# Fitting a helical minibinder to a GAF domain

An aspartate sits on a loop of our target, a GAF domain-containing protein, placing a negative charge beside a short helix rich in serine and threonine. An 82-residue minibinder lies across this patch, using its second and third helices. All structures and binding effects here are computed rather than measured, so they may be mistaken.

Target sequence: MVHADYSNLESGELSKQETLQHILDSYEALKTPSWVANLSNCASLLWYGYKSLNIDVNWTGFYLTNKPDDELILGPFQGKVACQIIKFGKGVCGTAASTQETQLVPNVEEFPGHIACDGETKSEIVVPIVKDGKTKGVIDLDCLDLNGFDEVDKEYLEKLANLISQCLP

Starting binder: QTILEFFASLRLEDEEVTSEQLASYREDYRAADRLIDEIAAEDPSISEAEVQREKNLLVELFQKSPSILQPLVDFLREKKNQ

Here is the predicted structure of the unmutated complex.
């Protein structure tokens, strides 16, 4: 345990969980009644948190439901200009919105109907934000490397989505 | 060829889906997704790449013809119980 897990404890796994927990704690400490402020700060927390882990994210942010069960619109984010409207069921974000299940995508080129808002993206995780059975939006993280995200990201981002759902109308 | 490869090979037409139908199809999607993982967990010959390919096929079926997911779930349950 000690020396084998010493490599794991000094690797990214333990540091990653601590960084993601810090993002959750910081979101809670900073939150206000304004979802715009909360999500704007959250996108920044995600951007710098993932960069500190040497995970080469190129987009961190949100899409929000604009028309129920039909359409997402661009919300707060860090990164390059992005698609403004995404239909439910289309692309990774739209699929997460319509299925209400996290879409953990190790290679976007293999994802059916992938929408390339940034052509440099290689992997992506999208976590739906659900409140009272309704999709209110998605958390979307893109990475320039294949396999940029894993089950640890899914776990913590799903916790974050639950916290965010509380401030969305 | 897996069960999902068979269903994906059926040139299914895109379906129009109402909000009411969507809730039922989400349950089928979640069940199928879980069963893919459970079957792989019990069979070490199934690679991570195979699991990912099956997950991508499940997404495609949901996008195009989600009504087919119920019979898919039934077949996956039978496979798991064998």

That aspartate is the target's D69. Binder helix 2 reaches from it to the target's E101 and Q103, while helix 3 covers the target's T95, S98 and the loop around P112. Each candidate makes one replacement in the best design so far.

## Around the target's short helix

The first candidate changes E to S at position 54, on binder helix 3, where the glutamate has no lasting contact with the target. Its predicted engagement is comparable to that of the starting design. Serine finds no steady partner either, which probably explains the indifference, and E54 stays.

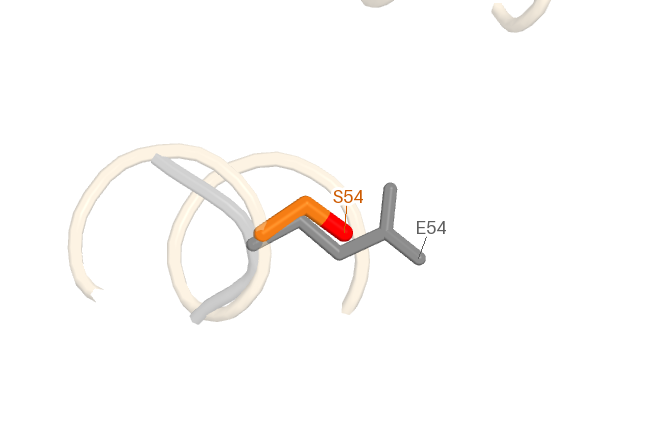
E to S at position 54, with the old side chain gray and the new one orange; target residues, blue in other close-ups, are too distant to appear. The close-ups each come from a single predicted structure, whose polar contacts are dashed; the text goes by what most predictions agree on, which may be fewer bonds.

Next comes R to L at position 26, on helix 2. The arginine forms a salt bridge with the target's D69, hydrogen bonds to its S98 backbone and rests against its T99 and Q100. The variant's engagement is predicted to fade sharply, and no reliable bound arrangement emerges. Leucine has neither a charge nor a side-chain hydrogen bond donor, so it presumably gives up both polar links.

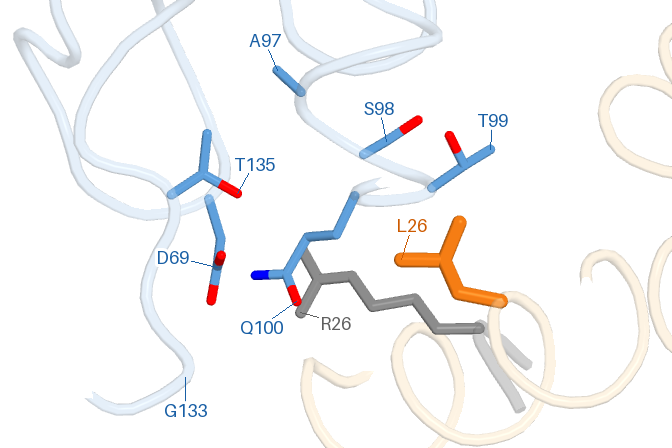
R to L at position 26, overlaid on the earlier pose, with target residues including D69, S98, T99 and Q100.

On helix 3, a candidate changes F to Y at position 62, where the phenylalanine lies against the target's S98 and T99. Predicted affinity after this replacement stands above that of the best design so far, and Y62 is carried forward. Tyrosine keeps both contacts and adds a hydrogen bond to S98, while the binder's S19 settles against the target's D69. A ring tipped with a hydroxyl seems well suited to a surface that carries hydroxyls of its own.

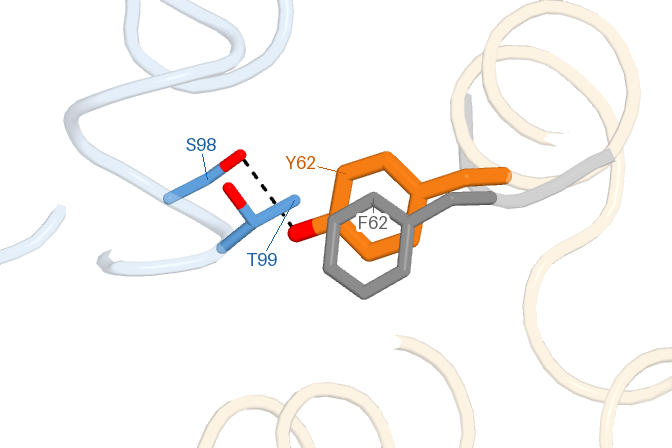
F to Y at position 62, beside the target's S98 and T99.

Back on helix 2, L to I at position 22 alters a leucine that leans on the target's D69. The predicted effect is reduced engagement relative to the best design so far. Isoleucine only grazes the target's D69 and S98. The binder's S19 loses its hydrogen bond to D69 and its R26 loses packing against S98, although its R30 gains a hydrogen bond to the target's Q100. Branching closer to the backbone may fit this spot less well and unsettle the neighbors.

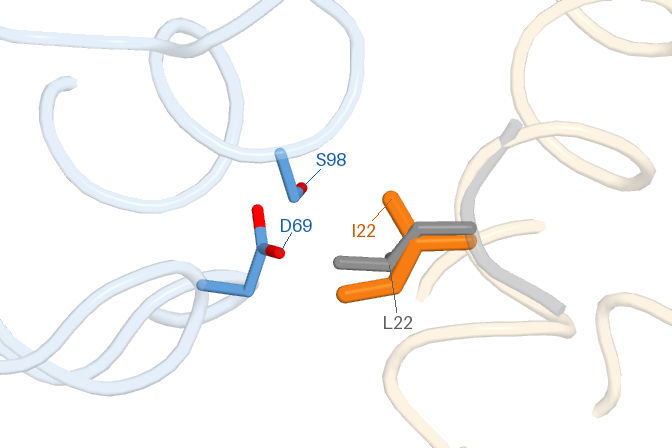
L to I at position 22, near the target's D69 and S98.

With R to Y at position 26, an aromatic ring takes the place of the arginine linking the target's D69 and S98 backbone. This variant's modelled engagement falls steeply, and its placement on the target is uncertain. Tyrosine is large and can donate a hydrogen bond, but it is neutral, which suggests that bulk and a donor cannot substitute for the salt bridge.

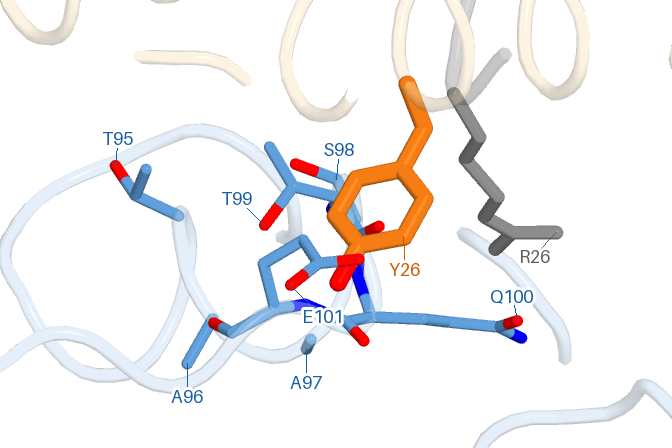
R to Y at position 26, overlaid on the earlier pose, with the target's T95 through E101.

R to T at position 26 puts a small polar residue where the arginine reaches the target's D69, S98, T99 and Q100. Computed affinity stands far below that of the best design so far, again without a dependable bound structure. Leucine, tyrosine and threonine differ widely, so their shared lack of a long, positively charged side chain is the likely problem.

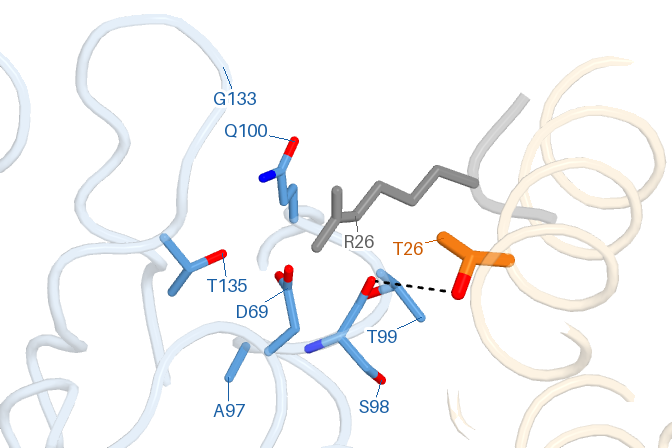
R to T at position 26, with target residues including D69 and A97 through Q100.

On helix 3, the next replacement is Q to F at position 63. The glutamine hydrogen bonds to the target's T95 and P112 backbone, and also touches that proline. Predicted engagement is reduced relative to the best design so far. Phenylalanine lies against the target's G89, T95 and S98, and the binder's V59 gains contact with T95, but the binder's S19 and L22 both let go of the target's D69. The new packing apparently does not repay the lost hydrogen bonds.

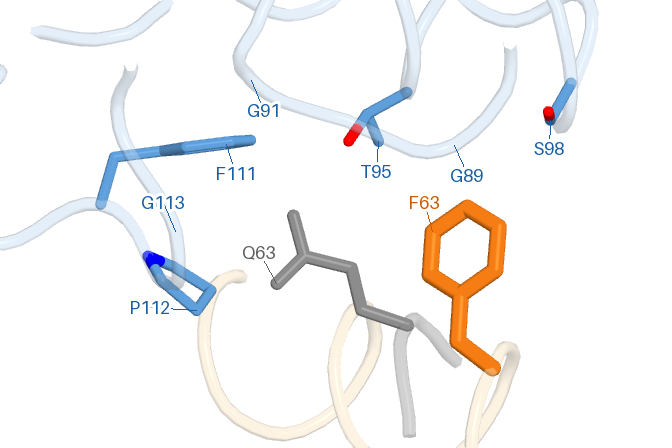
Q to F at position 63, with target residues including G89, T95, S98 and P112.

## Along binder helix 2

Y to S at position 29 replaces a tyrosine that covers the target's T99 and E101 and hydrogen bonds to its Q103. The variant's engagement is expected to weaken. Serine makes no stable contact, and the binder adopts a different pose, suggesting that the tyrosine helps set how helix 2 sits.

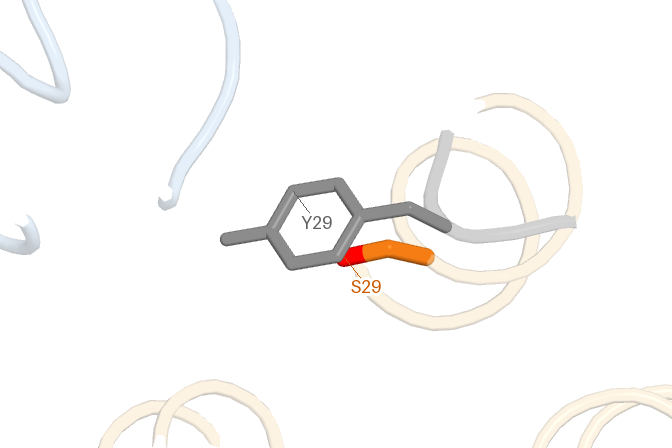
Y to S at position 29, with the old binder overlaid on the new pose and no target residue near enough to draw.

Y to H at position 29 offers a different ring in place of the one touching the target's T99, E101 and Q103. Predicted affinity lands far below that of the best design so far. Histidine still meets T99 and E101 but, like serine, misses the hydrogen bond to Q103, perhaps for lack of reach. The contacts do not explain why it fares worse than serine.

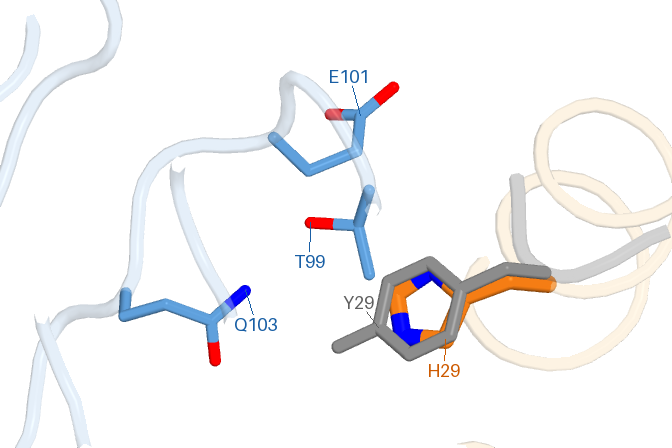
Y to H at position 29, beside the target's T99, E101 and Q103.

Earlier in the helix, S to R at position 19 changes a serine that touches and hydrogen bonds to the target's D69. The computed effect is greatly reduced engagement. Despite the nearby negative charge, arginine finds no steady partner. It may simply be too long for a spot where serine works at close range: opposite charges still need suitable geometry to pair.

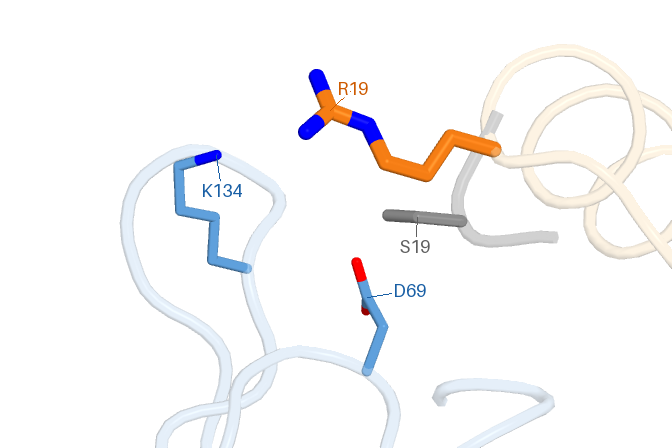
S to R at position 19, with the target's D69 and K134.

## Binder helix 3 and the proline loop

Y to L at position 62 exchanges the ring that rests on the target's S98 and T99 and hydrogen bonds to that serine. The variant's predicted engagement drops sharply, leaving no trustworthy pose. Phenylalanine holds this place in the starting design without a hydroxyl, so the loss of the broad, flat ring is the likelier cause.

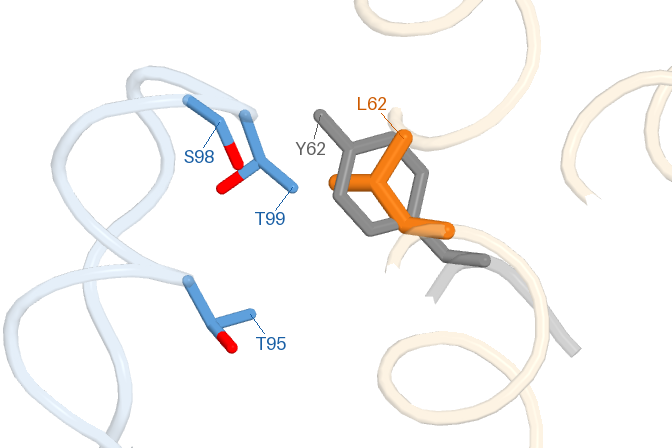
Y to L at position 62, overlaid on the earlier pose, with the target's T95, S98 and T99.

E to R at position 60 reverses the charge of a residue lying against the target's P112. Modelled affinity stands above that of the best design so far, and R60 is carried forward alongside Y62. Arginine touches the same proline, and the contact changes appear over on helix 2. The binder's S19 and L22 leave the target's D69, S19 now touches the target's F88 and hydrogen bonds to its backbone, and the binder's E20 makes a backbone-to-backbone hydrogen bond with D69. A positive charge may better suit the target loop that carries E110, but no new salt bridge appears, and the local contacts do not explain the gain.

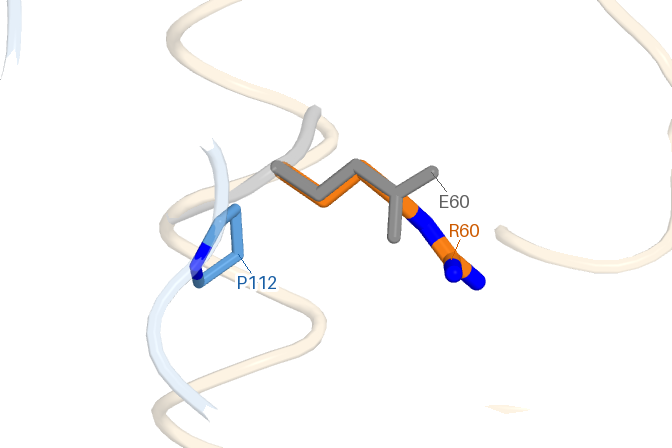
E to R at position 60, beside the target's P112.

Q to Y at position 63 replaces the amide that bridges the target's T95 and P112 backbone. Predicted engagement is far lower than for the best design so far, and the binder cannot be placed with confidence. Glutamine's flexible side chain has separate donor and acceptor groups, an arrangement that one hydroxyl on a rigid ring probably cannot reproduce.

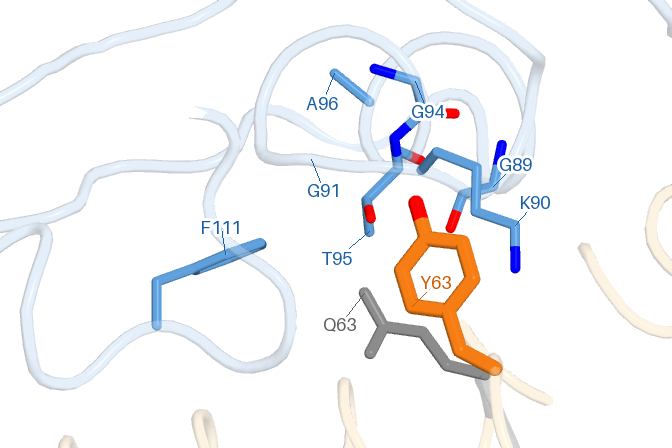
Q to Y at position 63, overlaid on the earlier pose, with target residues including G89, T95 and F111.

## Facing the target's E101

R to N at position 30, on helix 2, changes an arginine that lies along the target's E101 and forms a salt bridge with it. This variant's engagement is predicted to fade severely, with no clear bound arrangement. Asparagine is polar but short and neutral, so it likely forfeits both the reach and the charge pairing.

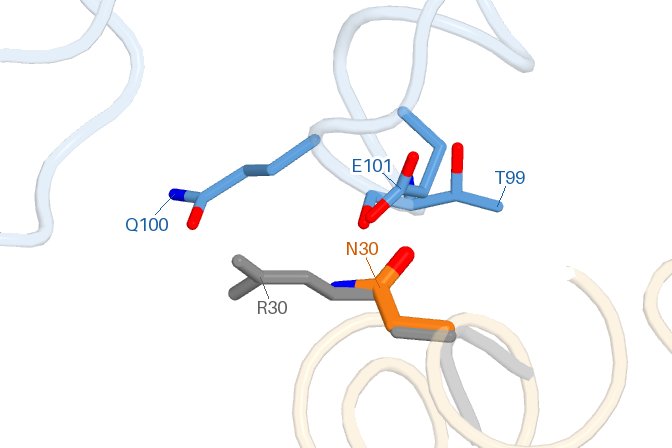
R to N at position 30, overlaid on the earlier pose, with the target's T99, Q100 and E101.

R to Y at position 30 sets a large aromatic residue where the arginine pairs with the target's E101. Expected affinity sits far below that of the best design so far, and the pose is again uncertain. With a small and a large neutral residue faring alike, the positive charge looks like the missing ingredient.

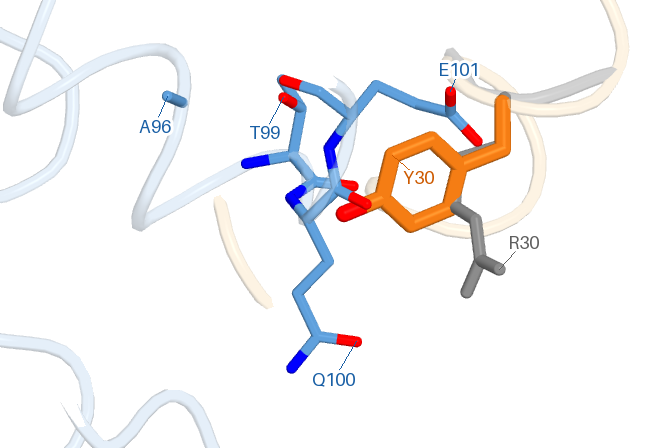
R to Y at position 30, overlaid on the earlier pose, with the target's A96, T99, Q100 and E101.

## Over the target's T95 and S98

Q to H at position 63 brings another side chain able to donate and accept hydrogen bonds to the glutamine's place between the target's T95 and P112. The predicted effect is a large loss of engagement. Histidine touches the target's G89 and T95 and hydrogen bonds to its S98, but both original bonds are gone. As with phenylalanine and tyrosine, a ring seems unable to match glutamine's geometry.

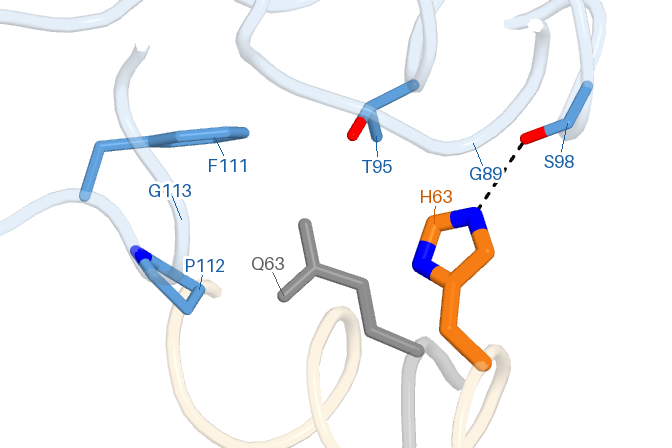
Q to H at position 63, with target residues including G89, T95, S98 and P112.

Y to Q at position 62 substitutes an amide for the tyrosine that covers the target's S98 and T99 and bonds to the serine. The variant's computed engagement falls a long way, and no convincing complex results. Glutamine could in principle supply the hydrogen bond, so that ability appears insufficient without the ring.

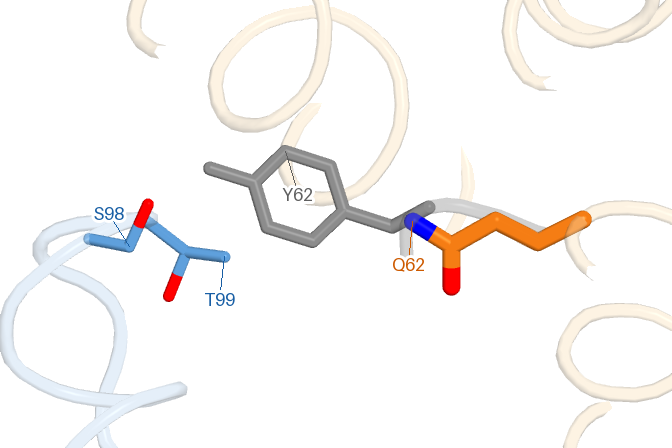
Y to Q at position 62, overlaid on the earlier pose, with the target's S98 and T99.

Y to K at position 62 puts a long, charged chain in place of the same ring on the target's S98 and T99. Predicted affinity stands far below that of the best design so far, with the binder's position unresolved. Like leucine and glutamine, lysine lacks the flat face this patch seems to prefer, and neither target residue offers it an opposite charge.

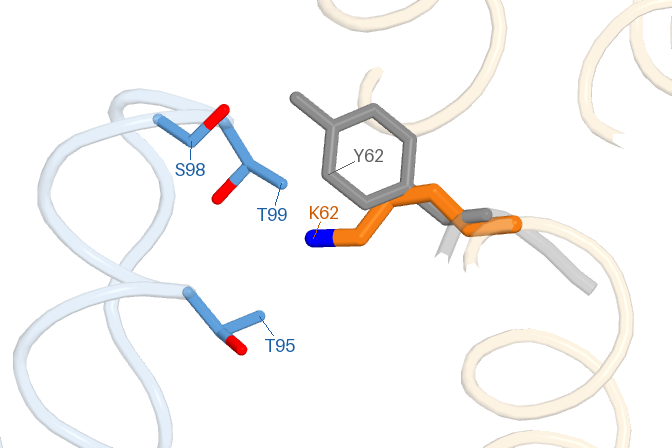
Y to K at position 62, overlaid on the earlier pose, with the target's T95, S98 and T99.

## The whole interface

The best design overall carries two replacements, F to Y at position 62 and E to R at position 60. It is predicted to bind far better than the starting design, and its interface is modelled with confidence.

Final binder: QTILEFFASLRLEDEEVTSEQLASYREDYRAADRLIDEIAAEDPSISEAEVQREKNLLVRLYQKSPSILQPLVDFLREKKNQ

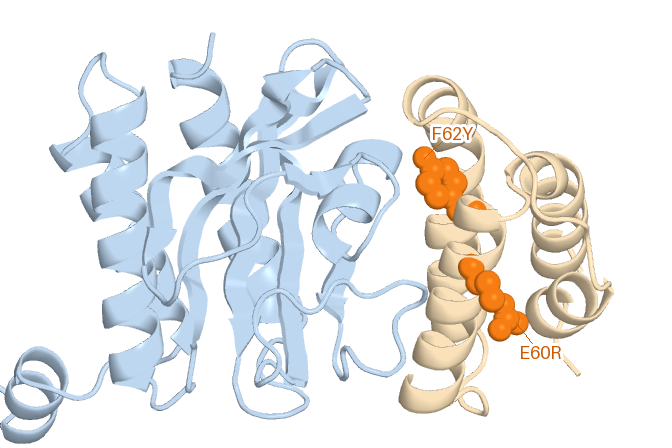
The final complex, with the target pale blue, the binder pale orange and the side chains that differ from the start as orange spheres.

On binder helix 2, the predictions favor arginines at positions 26 and 30, paired with the target's D69 and E101, and a tyrosine at 29 that reaches the target's Q103. Close to the D69 loop, they prefer a small serine to arginine at binder position 19, and leucine to isoleucine at 22.

On helix 3, they favor an aromatic ring at position 62, with tyrosine the best of those tried, and a glutamine at 63 to link the target's T95 and P112 backbone. Arginine is preferred to glutamate at binder position 60, while position 54, which makes no steady contact, accepts serine with little change.

The predictions argue against neutral residues at binder positions 26 and 30, shorter side chains at 29, non-aromatic ones at 62 and rings at 63. On this largely polar surface, they reward side chains whose length and shape bring a charge or hydrogen bond to a particular partner.